A nanobody against an archaeal winged helix-turn-helix protein

The starting design was a nanobody modelled against an ArnR1-like winged helix-turn-helix domain-containing protein from Archaea. All structures and binding effects described here were computed, not measured. Residues are numbered sequentially along each chain, not by an antibody scheme.

Target: MSYHRTLSDAKLSILNAIYKSGGFVNSLEELVDLTGYDKAQLSYHINGSADSKGLVELGLVDVVRQERGRLGVKLTALGKIFLTGREN

Starting nanobody: QVQLVESGGGLVQPGGSLRLSCAASGFTFSDNIDIWVRQAPGKGPEWIAYIYQGRTGYRDDSTKGRFTISRDNAKNTLYLQMTSLKPEDTALYYCARLDRSERFGYYRGPGTQVTVSS

The two are predicted to dock like this:
């Protein structure tokens, strides 16, 4: 059985923020500043929950482990095409 | 209505090859990205390869060079050719379609199981 879902405005906002930062944001703290969402909201949209698929599961971003345990977020090639129609 | 159906999975020995198919039907638009994704037991989904407007791309990881995505537009069918299969390739493989033309939606099929074991 196939299924369908529309991306939320919050997920699109997060993708755009990462794209405008050159495709990579070094920490969740930086994403808080760029989007206005708190870390729990960001985690919900990036990592997902039991009832909502996150941007990682959709293949649109990757989480990158940084120094001192920080978590960066990178827009994948798929995420760039999905957002803009171009790889770059 | 719209439907994505995978086939071609099965049990194969290490070093073997498989070709997966994904038949698409009911779609009425053309600004979409076709994708192969896999999900191994206990792990999150991992996109493998995409086709968008004739351009292909691959995730730069352990499947590099062993998997090839292609599409037959006349049959509206997406393919994944897998070679040199390894036990770590064991997963549920499914196709997905990201629709850029209508509110950034996505579709996915139920998947086909690939098991690589001696």
């Amino acid at each position: 059985m196939s299924y369908h879902r529309t991306l939320s405005d919050a997920k699109l906002s997060i993708l755009n923020a990462i794209y405008k930062s050159g495709g990579f944001v070094n920490s969740l703290e930086e994403l808080v500043d760029l989007t206005g969402y708190d870390k729990a909201q960001l985690s919900y949209h990036i990592n997902g929950s039991a009832d909502s698929k996150g941007l990682v599961e959709l293949g649109l971003v990757d989480v990158v482990r940084q120094e001192r345990g920080r978590l960066g977020v990178k827009l994948t090639a798929l995420g760039k095409i999905f957002l803009t129609g171009r790889e770059n | 209505q719209v439907q994505l159906v995978e086939s071609g999975g099965g049990l194969v020995q290490p070093g073997g090859s498989l070709r997966l198919s994904c038949a698409a039907s009911g779609f009425t638009f053309s600004d979409n990205i076709d994708i192969w994704v896999r999900q191994a037991p206990g792990k999150g989904p991992e996109w493998i390869a995409y086709i968008y407007q004739g351009r292909t791309g691959y995730r730069d990881d352990s499947t590099k060079g062993r998997f090839t995505i292609s599409r037959d537009n006349a049959k509206n069918t997406l393919y994944l050719q897998m070679t040199s299969l390894k036990p770590e390739d064991t997963a549920l493989y499914y196709c997905a379609r990201l629709d850029r033309s209508e509110r950034f939606g996505y579709y996915r099929g139920p998947g086909t199981q690939v098991t690589v074991s001696s």

The binder lay along the target's N-terminal strand, with F104 and Y106 of CDR3 and framework R108 forming backbone hydrogen bonds to target L7, R5 and Y3. Binder I33, I35, W47, Y50, Y52 and L98 covered a hydrophobic helix face made of target L78, I81 and F82. Binder R100 and R55 hydrogen-bonded to the target backbone near the end of that helix, and binder R59 formed a salt bridge with target D62. Each step mutated the best nanobody so far, called the reference, and was compared with it.

Step 1 combined R55→G, R59→V and Y107→F, and predicted affinity decreased. In CDR2, removing the arginines cost the hydrogen bond to the backbone of target G85 and the salt bridge with target D62, although binder Y52 picked up a bond to G85. Binder F107 still rested against target H4, so the CDR2 losses seemed the likelier cause.

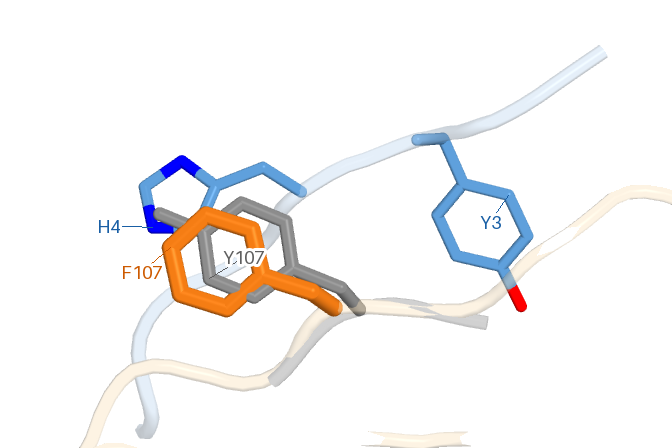
Y107→F beside target Y3 and H4, with the old side chain gray, the new one orange and the target's residues blue. In every panel, a dashed line is a polar contact in that particular model; only those that persist from model to model count as bonds in the text.

Step 2 made R100→T alone, which was predicted to be strongly deleterious. The CDR3 arginine had lain against target F82 and bonded to the backbone of I81 and F82. Threonine was probably too short to do the same, and the variant could not be placed confidently on the target.

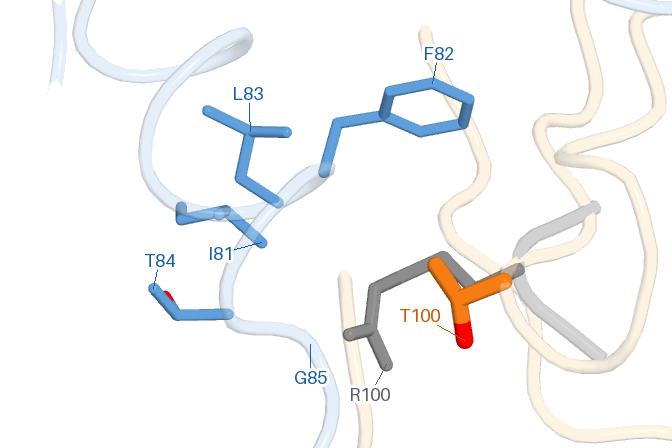
R100→T with target I81 through G85.

In step 3, L98→Y came out ahead in the prediction and became the reference. Tyrosine kept the leucine's contacts with target L78 and F82, reached target L60, and hydrogen-bonded to the backbone of target L58. This CDR3 site appeared to suit a ring that extended the hydrophobic contact and ended in a polar group.

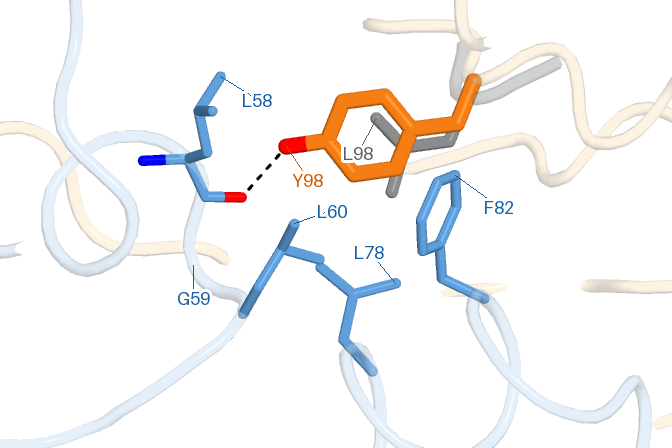
L98→Y among target L58, L60, L78 and F82.

Step 4 introduced Y52→A, Y98→H and Y107→H, and predicted affinity decreased sharply. The binder adopted a different pose. Its A52 no longer touched target I81, H98 left target L58, L60 and L78 to sit by F82 and L83, and H107 lost target H4. Shrinking these aromatic side chains together may have removed too much support for the earlier arrangement.

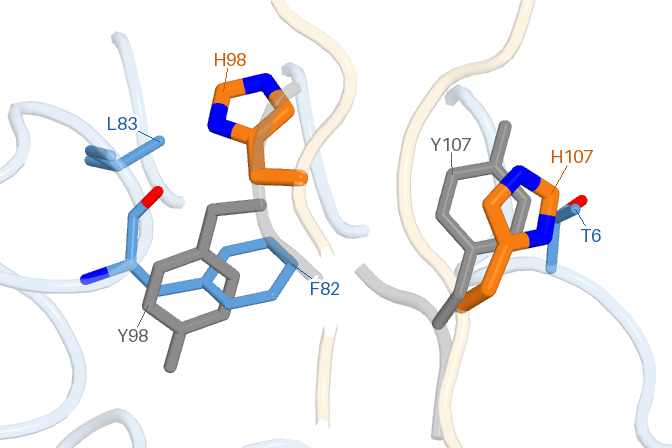
Y98→H and Y107→H near target T6, F82 and L83, with the old binder laid onto the new pose.

With Y50→T, T56→N and Y107→K, step 5 fell far behind in the prediction. Binder Y50 had covered target A77, L78 and I81 and bonded to E87, while binder Y107 had engaged target H4. Binder T56 had hardly reached the target. No reliable pose emerged, and the loss of the rings was a plausible but unproven cause.

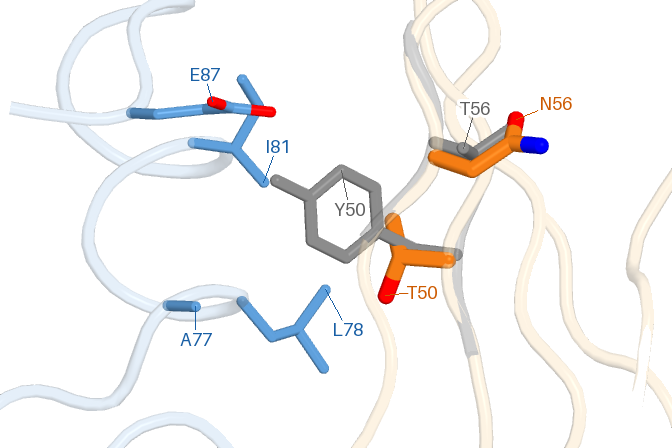
Y50→T and T56→N near target A77, L78, I81 and E87, with the variant laid onto the reference pose.

Step 6 tried R100→I, F104→D and Y107→F, a set predicted to be strongly deleterious. Isoleucine still touched target F82 but could not supply the arginine's hydrogen bonds. Aspartate put a charge where a ring had met target L7 and F82, and the backbone pairing with L7 disappeared. Binder F107 shifted from target H4 to Y3. Both the helix and strand contacts thus appeared to suffer.

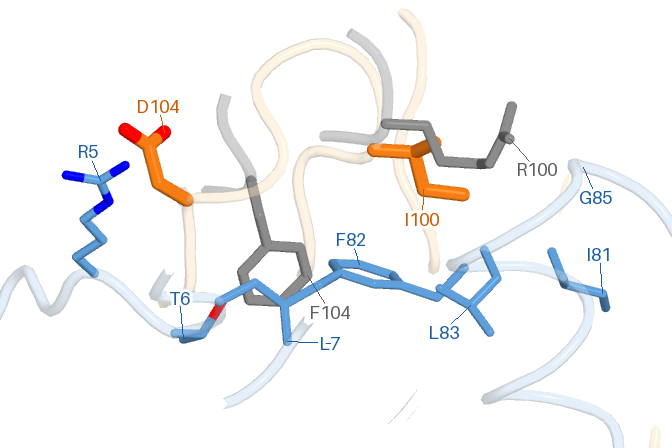
F104→D and R100→I with target R5, T6, L7, I81 and F82.

Step 7 brought together Y50→R, Y52→H, T56→H and R100→T, and the decrease in predicted affinity was large. The CDR2 tyrosines that had covered target I81 became more polar residues, and the binding position was left uncertain. Since R100→T had been damaging alone, the result said little about the other mutations.

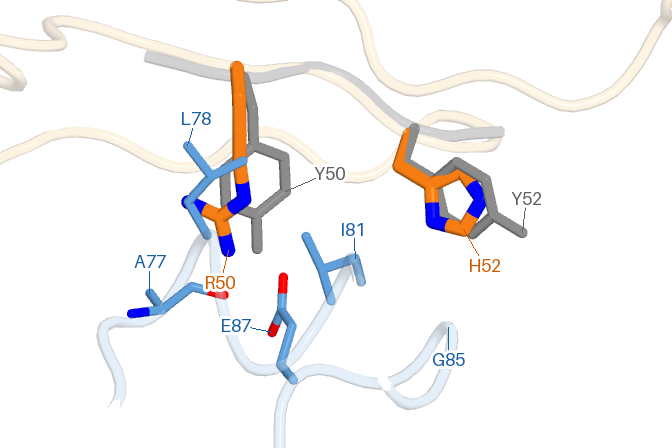
Y50→R and Y52→H near target L78, I81, G85 and E87, with the variant laid onto the reference pose.

In step 8, Y52→S, R55→Q, R100→K and Y106→F came out far behind in the prediction. The first three altered side chains that had held target I81, F82 and G85, and the fourth removed the hydroxyl from a ring lying against target R5, K53 and L58. With no dependable pose, the loss could not be traced to a particular contact.

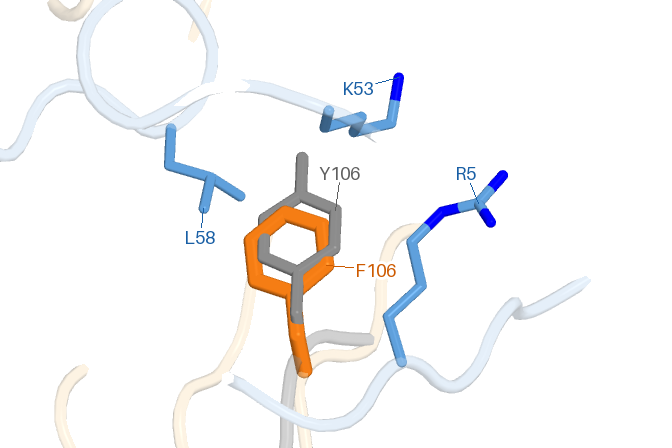
Y106→F near target R5, K53 and L58, with the variant laid onto the reference pose.

Step 9 isolated R100→K, and predicted affinity decreased. Lysine kept the positive charge and a hydrogen bond to the backbone of target F82, but lost the bond to I81 and the packing against F82. Charge alone was apparently insufficient. Arginine's flat guanidinium group can donate to several carbonyls at once, which suits the exposed C-terminal end of a helix.

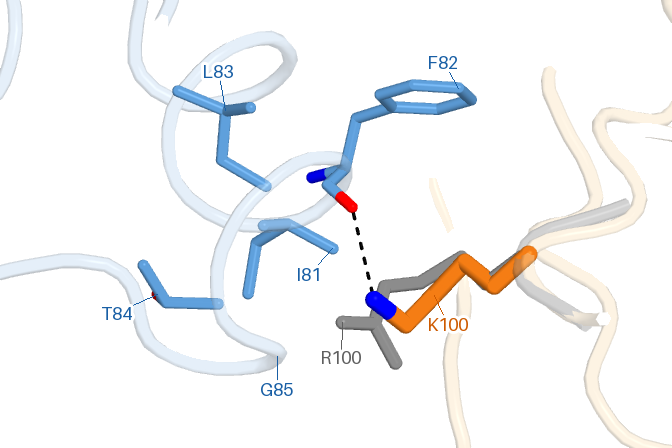
R100→K with target I81 through G85.

Step 10 made D99→S, F104→Y and G105→Q in CDR3; predicted affinity increased, and all three were carried forward. Binder Y104 kept the backbone pairing with target L7, touched L12 and added a hydrogen bond to the backbone of L83. Where glycine had only grazed the strand, glutamine lay against target H4 and T6 and bonded to both. Binder position 99 remained marginal. The new polar contacts probably helped, though their separate shares were unknown.

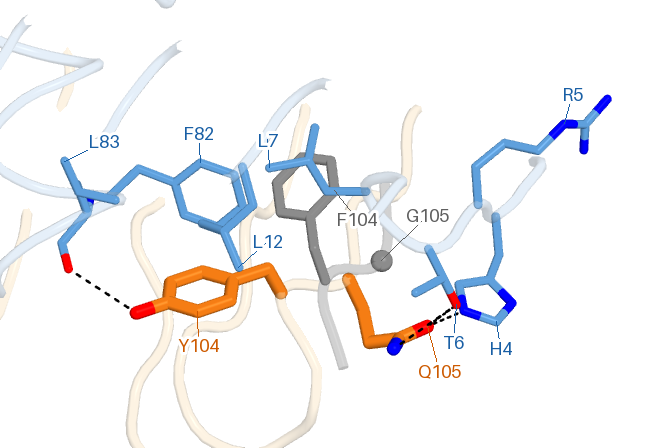
F104→Y and G105→Q with target H4, T6, L7, L12, F82 and L83.

Step 11 combined D31→N, S101→G, Y104→K and Y107→Q, which were predicted to be beneficial together and gave the new reference. Binder K104 preserved the backbone pairing with target L7 and lay against L7, F82 and L83, presumably through its aliphatic stem. Binder Q107 still touched target H4, and binder Y106 spread onto target Y3 and T6. Binder R108 no longer sat near the like charge of target K53. However, other contacts were lost, including the bond to target L83, and binder positions 31 and 101 had no steady contact, so the interface did not clearly explain the gain.

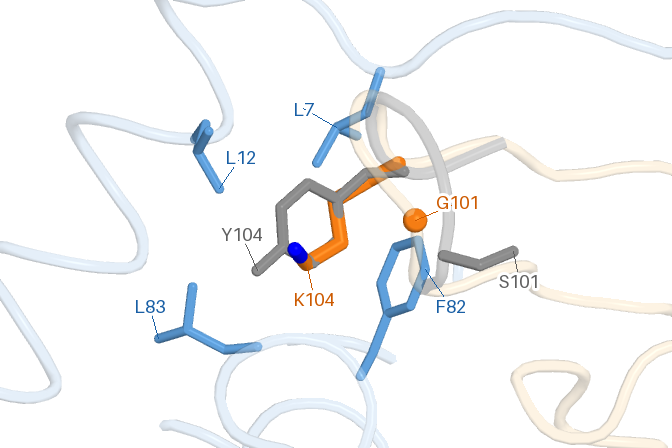
Y104→K and S101→G with target L7, L12, F82 and L83.

Step 12 restored earlier residues through Y98→L, K104→Y, Q105→G and Q107→Y, and predicted affinity decreased greatly. Leucine gave up the bond to target L58 and the contact with L60, while glycine gave up the bonds to target H4 and T6. Binder Y106 also covered less of the strand. This agreed with steps 3 and 10, without isolating any mutation.

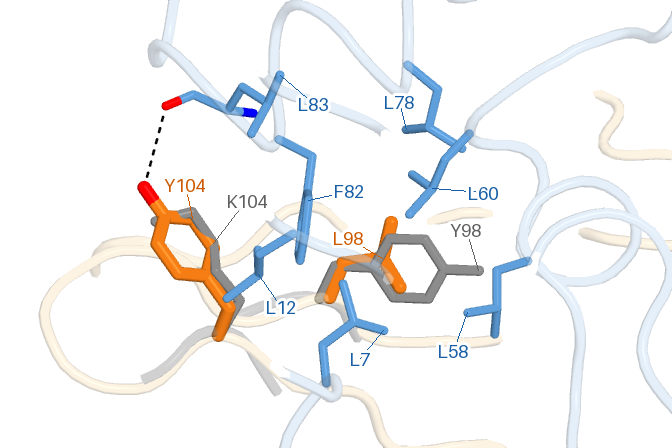
K104→Y and Y98→L with target L7, L12, L58, L60, L78 and F82.

In step 13, Y52→F, R100→L and Y106→W came out behind in the prediction. Binder F52 kept its contacts with target I81 and G85, and W106 stayed paired with target R5 but lost T6 and L7. The arginine had by now been bonding to the target backbone from I81 through T84, whereas leucine merely touched F82. Losses at either the helix or the strand could have accounted for the result.

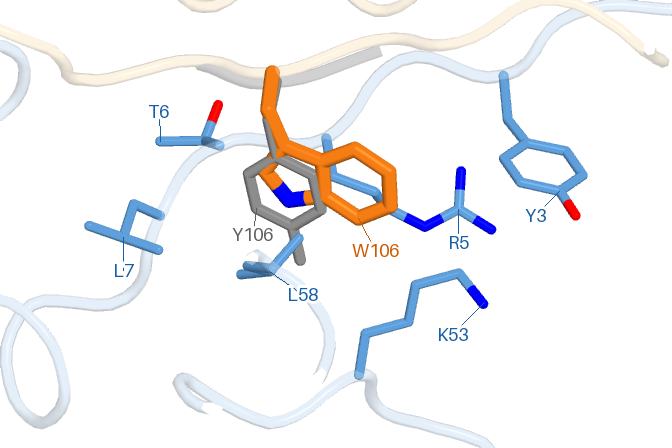
Y106→W with target Y3, R5, T6, L7, K53 and L58.

Step 14 introduced I33→W, Y50→L, R100→Y and K104→V, and was predicted to be strongly deleterious. Every replaced side chain had touched target I81 or F82, and the variant had no trustworthy pose. Adding bulk at some of these positions while trimming others may have spoiled the fit around the helix.

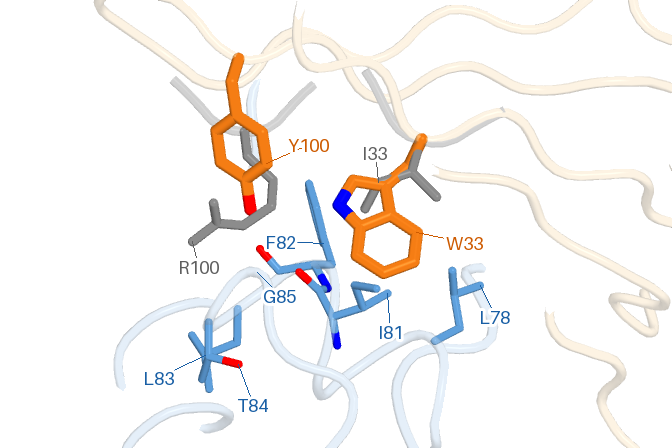
R100→Y and I33→W near target L78 and I81 through G85, with the variant laid onto the reference pose.

Step 15 tested R100→Y by itself, and predicted affinity decreased sharply. Again the binder could not be placed with confidence. A rigid ring with a hydroxyl probably could not reproduce the arginine's bonds to target I81 through T84. Yet the leucine variant of step 13 had kept a pose without them, so lost hydrogen bonds were only part of the explanation.

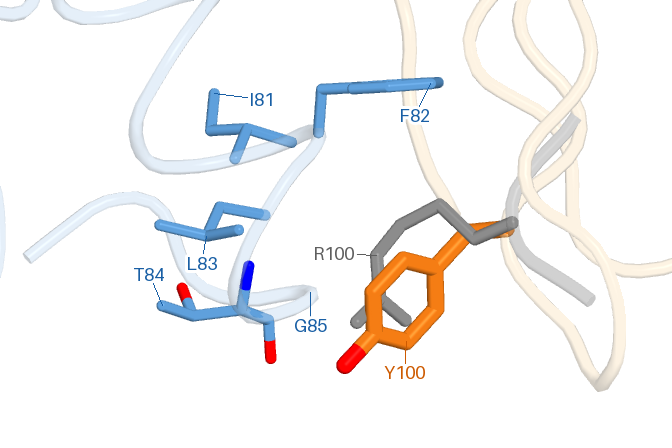
R100→Y with target I81 through G85.

Step 16 made Q105→Y, which came out behind in the prediction. The ring rested on target H4, but the glutamine's hydrogen bonds to H4 and T6 were gone, and neighbouring binder K104 lost its packing against target L7 and L83. A flexible amide seemed to match this polar side of the strand better than an aromatic ring did.

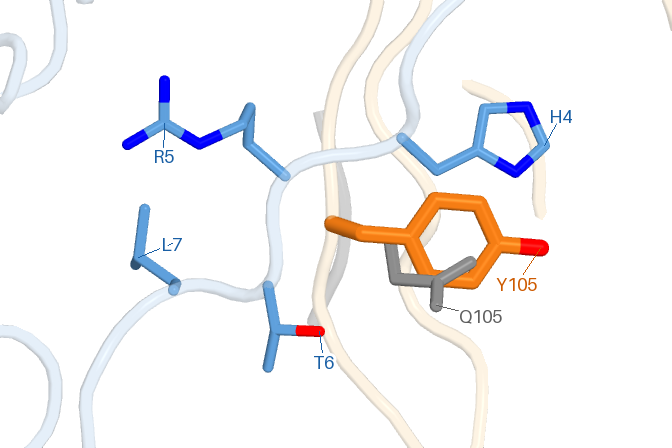
Q105→Y beside target H4, R5, T6 and L7.

The best design was the reference from step 11, which came out far ahead of the start in the prediction and had a confidently modelled interface. Relative to the start it carried D31→N, L98→Y, D99→S, S101→G, F104→K, G105→Q and Y107→Q.

Final nanobody: QVQLVESGGGLVQPGGSLRLSCAASGFTFSNNIDIWVRQAPGKGPEWIAYIYQGRTGYRDDSTKGRFTISRDNAKNTLYLQMTSLKPEDTALYYCARYSRGERKQYQRGPGTQVTVSS

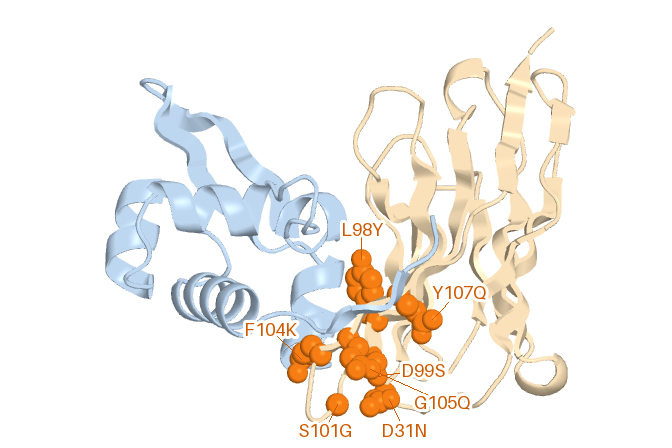
The whole final complex, with the target pale blue, the binder pale orange and the side chains that differ from the start as orange spheres.

The predictions favored a binder that held both the target's helix and its N-terminal strand. At the helix, binder I33, I35, W47, Y50 and Y52 provided hydrophobic cover for target L78, I81 and F82, with binder R55 and R59 making polar contacts at the rim. Single mutations gave the firmest preferences: arginine at binder position 100 for the backbone at the helix end, tyrosine over leucine at 98 to reach target L58 and L60, and glutamine over tyrosine at 105 to bond with target H4 and T6.

Along the strand, the favored designs kept the backbone pairing of binder positions 104, 106 and 108, with tyrosine at 106 and either a ring or a long lysine at 104. The predictions disfavored every replacement tried for binder R100, even lysine. On the weaker evidence of combined mutations, they also argued against aspartate at 104, small or more polar substitutes for the CDR2 tyrosines, and removal of the CDR2 arginines.